Researcher: A binder for this site has to cover nonpolar side chains and exposed backbone without stranding the charged groups among them. The target is a DUF2283 domain-containing protein from Actinomycetota, and the binder is a three-helix miniprotein.

Target: MSLRAGPYTFNHVTYDGPSDVLYAAIASPGAAAERRPTPEAHVLRFDSRGRFAGIILVSPREQLEREGGVFISLPDGSRARVQGFDRLLGDTNEY

Starting binder: SIREEAKRVRDSFRENVREVFRLAEEGKISKEEAIQKLKGLLKSFESAMPILKGNPKLIEFIRN

Co-folded model of the target and the binder:
């Protein structure tokens, strides 16, 4: 179960349906040294070496339903469509 | 309910974050001021999200 955005693949994904908040890590869940909100009101997470380590998506189900997609600004400033979330919702059957 | 409270917290976070970015893009606040406002909004979001208080896996993921 994974998500993709731009060149990044997030292999460790946790979605909390009741809160509609999704947490995704590139390698493994771990302590974030820094977190940075994006213009889309999502969160980027960086490890202690300053490497991009993961994301938090705020209201991704609501955004998918309302706008047809979930978008996030990546560390380099480029905006990417998050891929795989709609399949994740179908597999879990959570609303 | 928990879902309604979570939605209120998420909506507030989204509206406030978007406003901070808009103000910074318009030059009405400095980048340094925007960074501090965003840090405060993130802290408020994490402390106010009611479902997170009851979900230990999610709490551990956020804190770590």
């Amino acid at each position: 179960m994974s998500l993709r955005a731009g060149p990044y693949t997030f292999n460790h994904v946790t979605y909390d349906g009741p809160s509609d908040v999704l947490y995704a890590a590139i390698a493994s869940p771990g302590a974030a040294a820094e977190r940075r909100p994006t213009p889309e009101a999502h969160v980027l997470r960086f490890d202690s070496r300053g490497r991009f380590a993961g994301i938090i998506l705020v209201s991704p189900r609501e955004q998918l339903e309302r706008e047809g997609g979930v978008f996030i600004s990546l560390p380099d400033g480029s905006r990417a469509r998050v891929q795989g979330f709609d399949r994740l919702l179908g597999d879990t059957n959570e609303y | 309910s928990i879902r309604e409270e979570a939605k209120r917290v998420r909506d507030s976070f989204r509206e406030n974050v978007r406003e901070v970015f808009r103000l910074a893009e318009e030059g009405k606040i400095s980048k340094e001021e925007a960074i501090q406002k965003l840090k405060g909004l993130l802290k408020s979001f994490e402390s106010a999200m009611p479902i997170l208080k009851g979900n230990p896996k999610l709490i551990e993921f956020i804190r770590n």

Modeller: Every structure and effect here is predicted, with no binding measurements behind it. Each candidate carries mutations in the binder and is compared with the parent, the best design so far.

Researcher: Take R10E with E46Q. Arg10 hydrogen-bonds to the target's Ser19 backbone and Ser59, and pairs with its Glu62. Glu46 pairs with target Arg35.

Modeller: The candidate scores far below the parent. The binder docks differently, with Glu10 against target Pro37 and Gln46 against target Ala41. Losing the salt bridges probably unsettles the original pose.

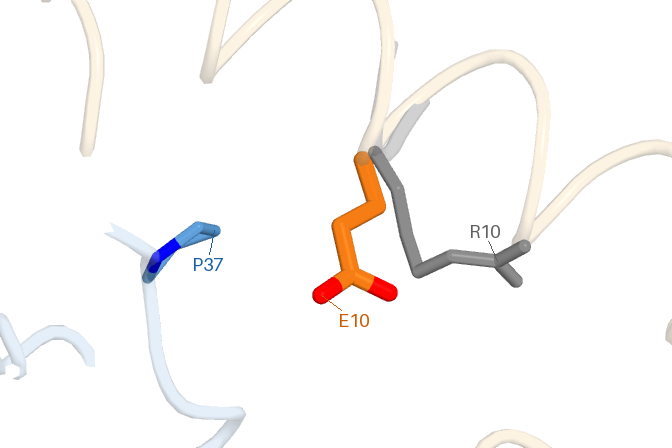
R10E with target Pro37, the old binder overlaid on the new pose; close-ups show old side chains gray, new ones orange and target residues blue. The close-ups each come from a single predicted structure, whose polar contacts are dashed; a bond that most other predictions lack is treated as absent in the text.

Researcher: What about F13Y and F21L? Phe13 rests on target Ala41 and Val58, and Phe21 on target Pro37, Thr38 and Pro39.

Modeller: The calculation strongly disfavors them, and no reliable pose emerges. Tyrosine may bury a hydroxyl on a nonpolar patch, while leucine lacks a flat face for the prolines.

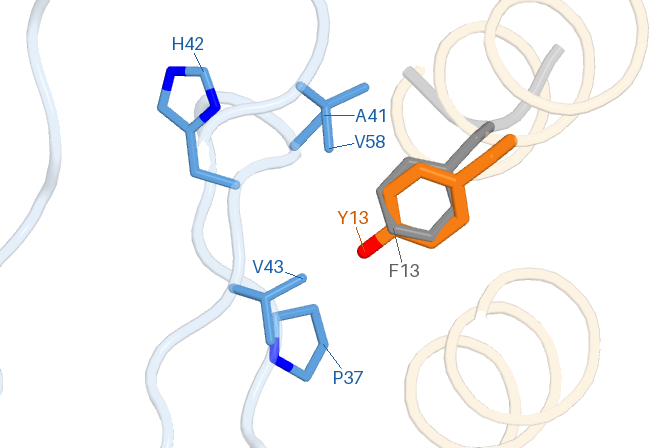
F13Y with target Pro37, Ala41, Val43 and Val58.

Researcher: And F45R with N55S? Phe45 contacts target Val58, and Asn55 hydrogen-bonds to target Asp16.

Modeller: This scores far lower, with the binder's placement uncertain. A charge beside valine is plausibly costly, and serine may not reach the aspartate.

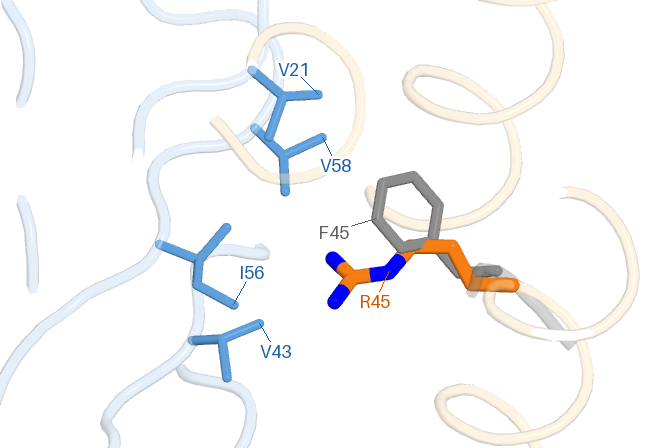
F45R overlaid on the parent's pose, with target Val21, Val43, Ile56 and Val58.

Researcher: R10V replaces that hydrogen-bonding arginine, and L58F changes a leucine lying on target Asp16 and Tyr23.

Modeller: The pair is disfavored. Phe58 keeps those neighbors and adds target Thr14, but Val10 only grazes the surface around target Ser19 and Ser59. Valine, like glutamate, cannot supply arginine's reach and positive charge, which may explain the decline.

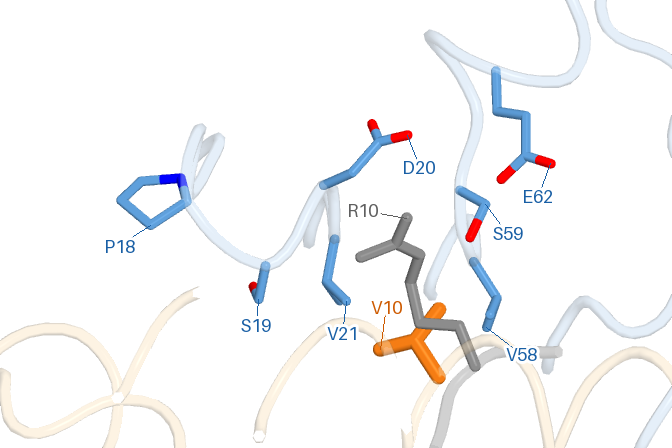
R10V with target Ser19, Val21, Val58, Ser59 and Glu62.

Researcher: How do F21W, F45Y and E46I fare? The old residues meet the target's Pro37 to Pro39 stretch, Val58 and Arg35, respectively.

Modeller: They score far below the parent and give no dependable complex. Enlarged rings may fit poorly, and isoleucine cannot form the salt bridge.

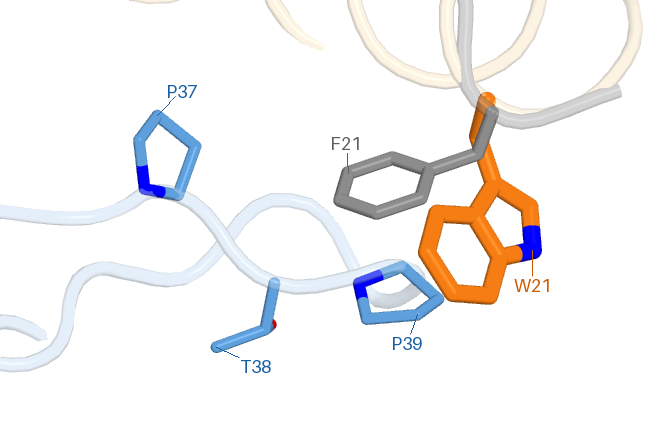
F21W overlaid on the parent's pose, with target Pro37, Thr38 and Pro39.

Researcher: Consider L38Y and F61P. Leu38 touches target Pro37. Phe61 lies on target Tyr23 and Pro29, and its backbone hydrogen-bonds to target Arg45.

Modeller: The calculation disfavors this candidate. Tyr38 still meets Pro37, but Pro61 makes no lasting contact. Proline may distort the third helix and displace that backbone bond.

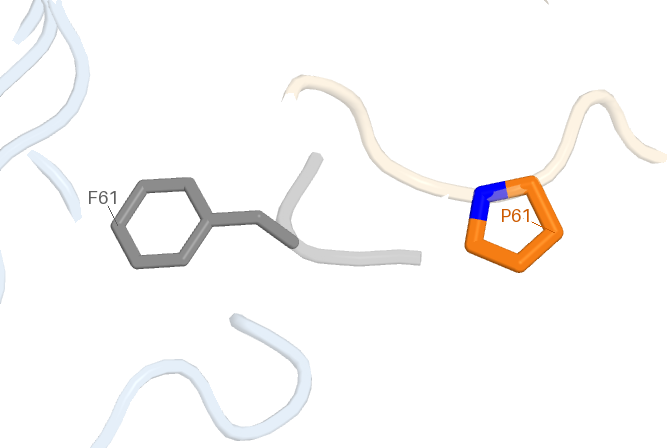
F61P, the old binder overlaid on the new pose, with no target residue close enough to draw.

Researcher: What of V17R, L52M and N64M? Val17 sits on target Ala41, Leu52 brushes target Tyr23, and Asn64 skims target Ala31 and Ala32.

Modeller: They are heavily disfavored, leaving the docking unresolved. A long, charged arginine in valine's small nonpolar space is one plausible cause.

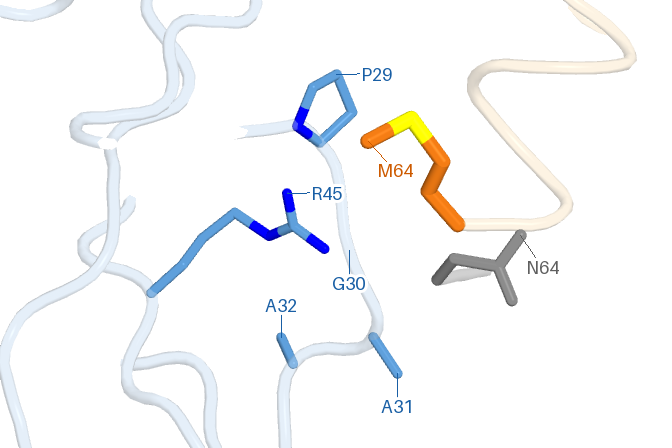
N64M overlaid on the parent's pose, with target Pro29 to Ala32 and Arg45.

Researcher: Now K53A and F61A. Lys53 has no stable target contact, while Phe61 has its ring on target Tyr23 and Pro29.

Modeller: This scores above the parent, and both mutations carry forward. Ala61 keeps Tyr23 and the backbone bond to target Arg45. Ala53 lightly touches target Asp16 and Ser19, and the backbones of binder Gly54 and Asn55 now bond to Asp16. Less bulk may let this loop settle closer, though neither mutation is isolated.

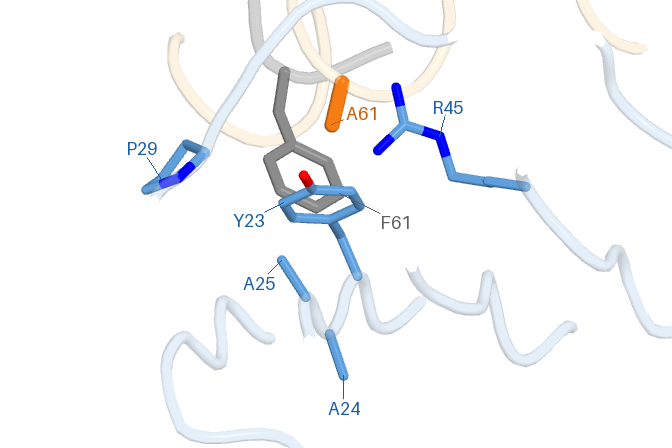
F61A with target Tyr23, Pro29 and Arg45.

Researcher: How about R3M and R63Q? Arg3 leans on target Pro18, and Arg63's backbone bonds to target Arg35.

Modeller: The result falls below the parent. Met3 loses steady contact and Gln63 only brushes Arg35. Despite gains elsewhere, binder Lys7 loses its salt bridge to target Glu62, suggesting that the start of the first helix loosens.

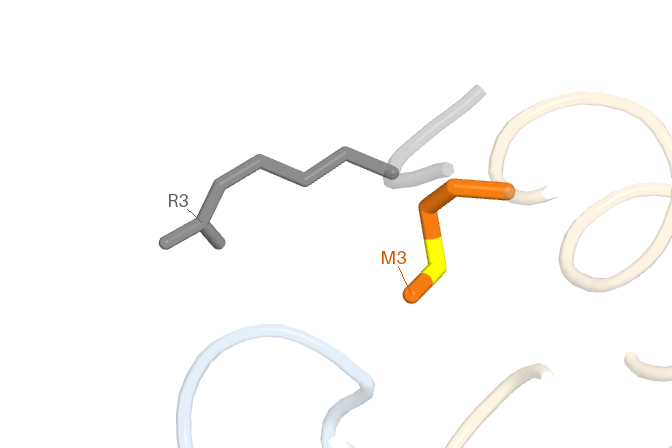
R3M, the old binder overlaid on the new pose, with no target residue near enough to show.

Researcher: Take F13T, F21W and L52R. Phe13 covers target Ala41, Val43 and Val58, Phe21 covers the target's proline stretch, and Leu52 grazes target Ser19.

Modeller: The calculation disfavors them by a wide margin and finds no trustworthy pose. Threonine probably leaves the nonpolar patch underfilled, though the other mutations may contribute.

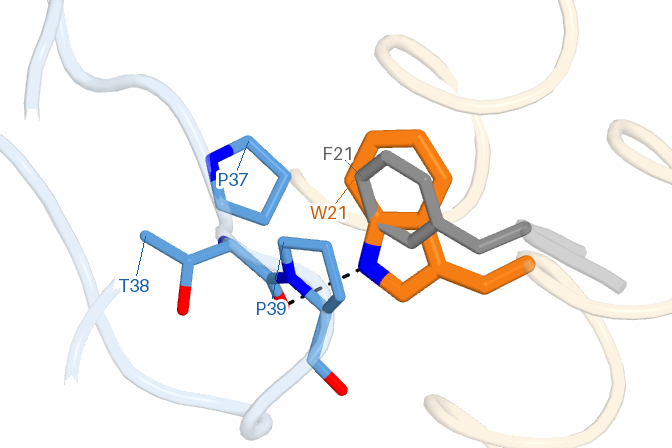
F21W with target Pro37, Thr38 and Pro39.

Researcher: And D11N, E46Q and N55L? Asp11 sits near the like-charged target Glu62, Glu46 pairs with target Arg35, and Asn55 rests on target Asp16, bonding through its backbone.

Modeller: This scores far lower. The pose shifts: Asn11 skims target Ser59, Gln46 touches Arg35 without a salt bridge, and Leu55 leaves Asp16 to brush target Tyr23. The lost polar bonds likely outweigh any relief from repulsion.

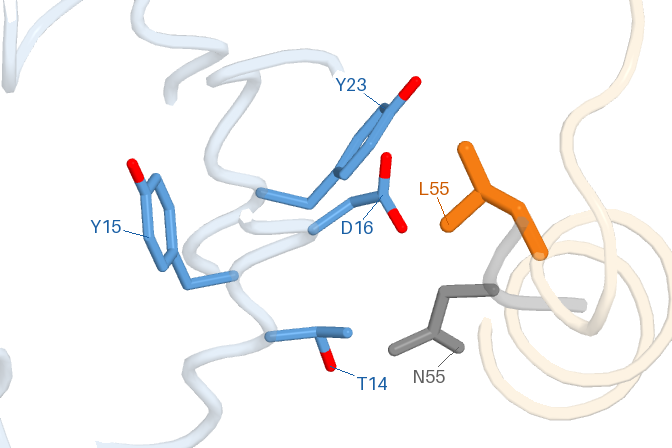
N55L with target Thr14, Tyr15, Asp16 and Tyr23.

Researcher: What happens with R3L and L38I, where the old residues touch target Pro18 and Pro37, respectively?

Modeller: They are strongly disfavored. Both new residues keep those partners, so the local contacts don't explain it. As in the R3M candidate, however, binder Ala6 leaves target Ser19 and binder Lys7 leaves target Glu62.

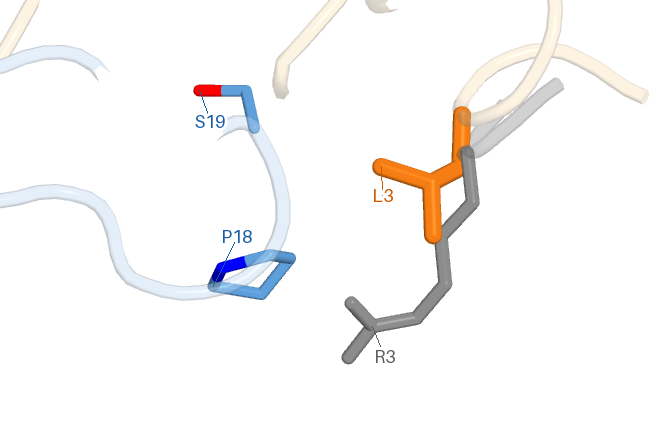
R3L with target Pro18 and Ser19, the old binder overlaid on the new pose.

Researcher: Consider R18S and N64Y. Arg18 grazes target Pro39. Asn64 rests on target Ala31, and its backbone bonds to target Ala32, Arg35 and Arg45.

Modeller: The candidate lands far below the parent. Ser18 still grazes Pro39, but Tyr64 moves to target Gly30, keeping the Arg45 bond and losing the others. The binder loop also loses its backbone bonds to target Asp16. A bulky terminus may pull this end out of register.

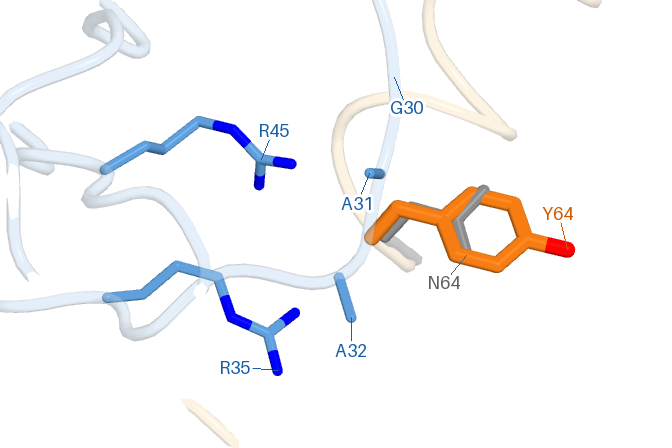
N64Y with target Gly30, Ala31, Ala32, Arg35 and Arg45.

Researcher: What about G54T and K57E? Gly54's backbone bonds to target Asp16, and Lys57 lightly touches target Thr14.

Modeller: The calculation favors these, and they join the parent. Thr54 keeps the backbone bond, adds a side-chain bond to Asp16 and contacts target Pro18. Glu57 hydrogen-bonds to target His12 and Thr14. A hydroxyl donor facing aspartate and a carboxylate facing donors both look complementary, so either could help.

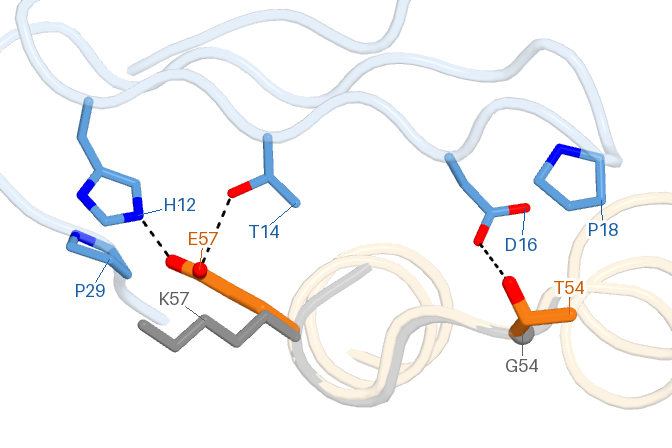
K57E and G54T with target His12, Thr14, Asp16 and Pro18.

Researcher: And L42D with N64M? Leu42 lies across target Arg35, Pro37 and Val43. Asn64 meets target Ala31, with backbone bonds to target Ala32 and Arg35.

Modeller: This scores far below the parent. Asp42 gains a salt bridge to Arg35 but gives up Val43, and Met64 trades the old backbone bonds for a bond to target Arg45. The new charge pair probably cannot repay the lost nonpolar cover and terminal bonds.

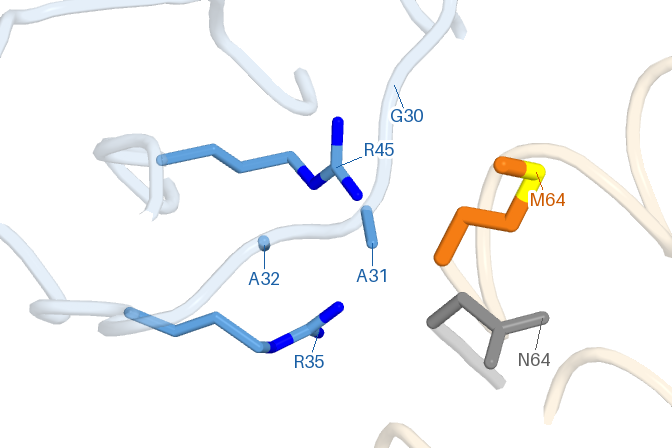
N64M with target Gly30, Ala31, Ala32, Arg35 and Arg45.

Researcher: How do T54S, L58I and A61F do? Thr54 engages target Asp16 and Pro18, Leu58 touches target Asp16 and Val21 through Tyr23, and Ala61 meets target Tyr23 and Arg45.

Modeller: They are sharply disfavored. Ser54 keeps the hydrogen bonds but loses Pro18, Ile58 adds target Thr14, and Phe61 regains target Pro29. Meanwhile the first helix loses contacts with target Ser19 and Glu62. Extra bulk on the third helix may tilt the binder.

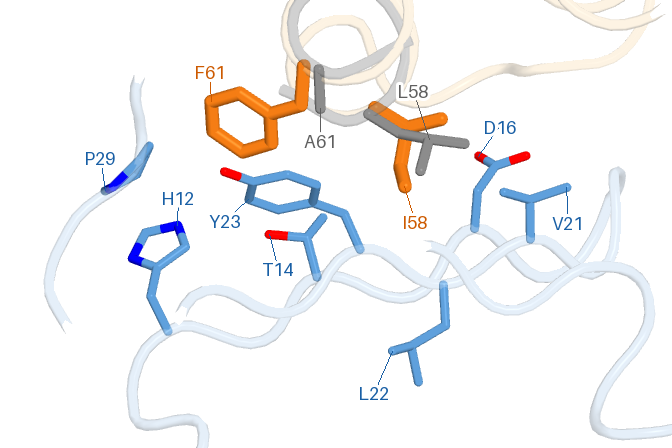
L58I and A61F with target Thr14, Asp16, Val21, Tyr23 and Pro29.

Researcher: Take R18Q, L41I and I62L. Arg18 skims target Pro39 and Glu67, Leu41 has no regular target contact, and Ile62 grazes target Val21 and Arg35.

Modeller: This candidate scores higher and becomes the parent. Gln18 brushes target Pro39 and Glu40, while Ile41 and Leu62 make no steady contact. Binder Asn55 gains target Thr14, but other contacts disappear, so the interface offers no clear explanation.

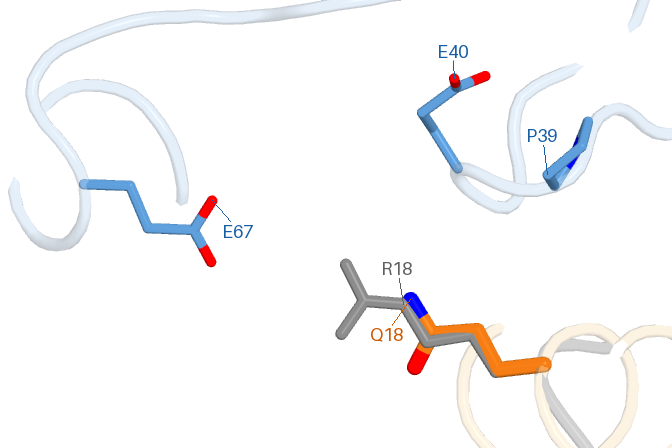
R18Q with target Pro39, Glu40 and Glu67.

Researcher: What of V17I, E46P and E57H? Val17 touches target Pro37 and Ala41, Glu46 pairs with target Arg35, and Glu57 bonds to target His12 and Thr14.

Modeller: The calculation strongly disfavors them and cannot place the binder reliably. Proline removes the salt bridge and may kink the second helix, while isoleucine may crowd its pocket and histidine may disrupt the hydrogen bonds.

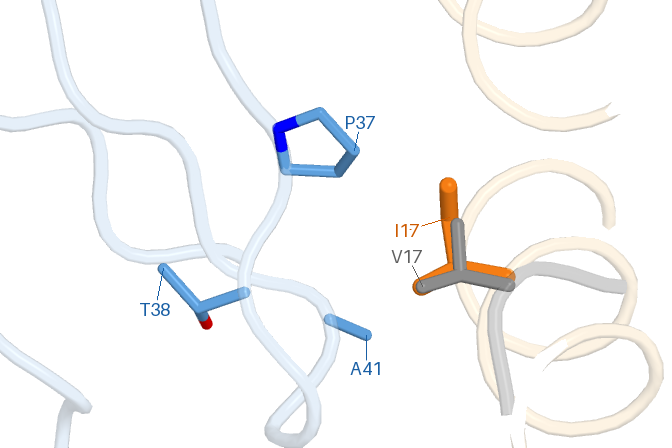
V17I with target Pro37, Thr38 and Ala41.

Researcher: Which design is best overall?

Modeller: The one combining R18Q, L41I, K53A, G54T, K57E, F61A and I62L. It scores far above the start, with a confidently predicted interface.

Final binder: SIREEAKRVRDSFRENVQEVFRLAEEGKISKEEAIQKLKGILKSFESAMPILATNPELIEALRN

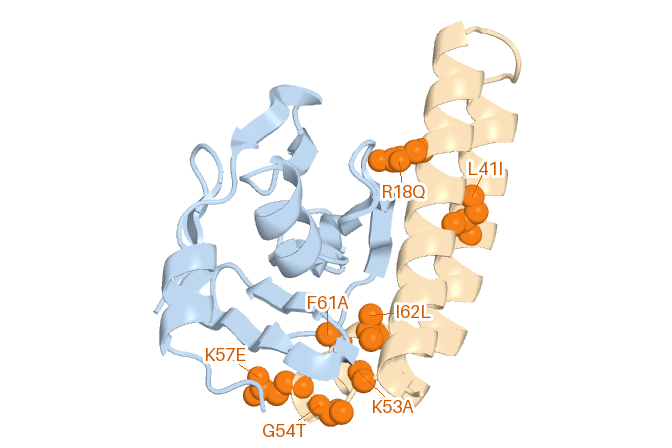
The final complex, with the target pale blue, the binder pale orange and side chains that differ from the start as orange spheres.

Researcher: What does this target want from a binder?

Modeller: Mutations always come in groups here, so preferences at single positions are inferences. The predictions favor a nonpolar center: binder Phe13, Val17, Phe21, Leu38, Leu42 and Phe45 over the target's Pro37, Pro39, Ala41, Val43 and Val58. Around it, they favor positive Lys7 and Arg10 facing target Glu62, with Arg10 also bonding to target Ser19 and Ser59, and negative Glu46 facing target Arg35.

They also favor binder Thr54 and Asn55 bonding to target Asp16, and Glu57 accepting bonds from target His12 and Thr14. A small residue at binder position 61 and asparagine at 64 appear to suit the backbone bonds at that end. The predictions argue against charges or resized rings in the center, prolines in the contacting helices, and changes that loosen the first helix from target Ser19 and Glu62.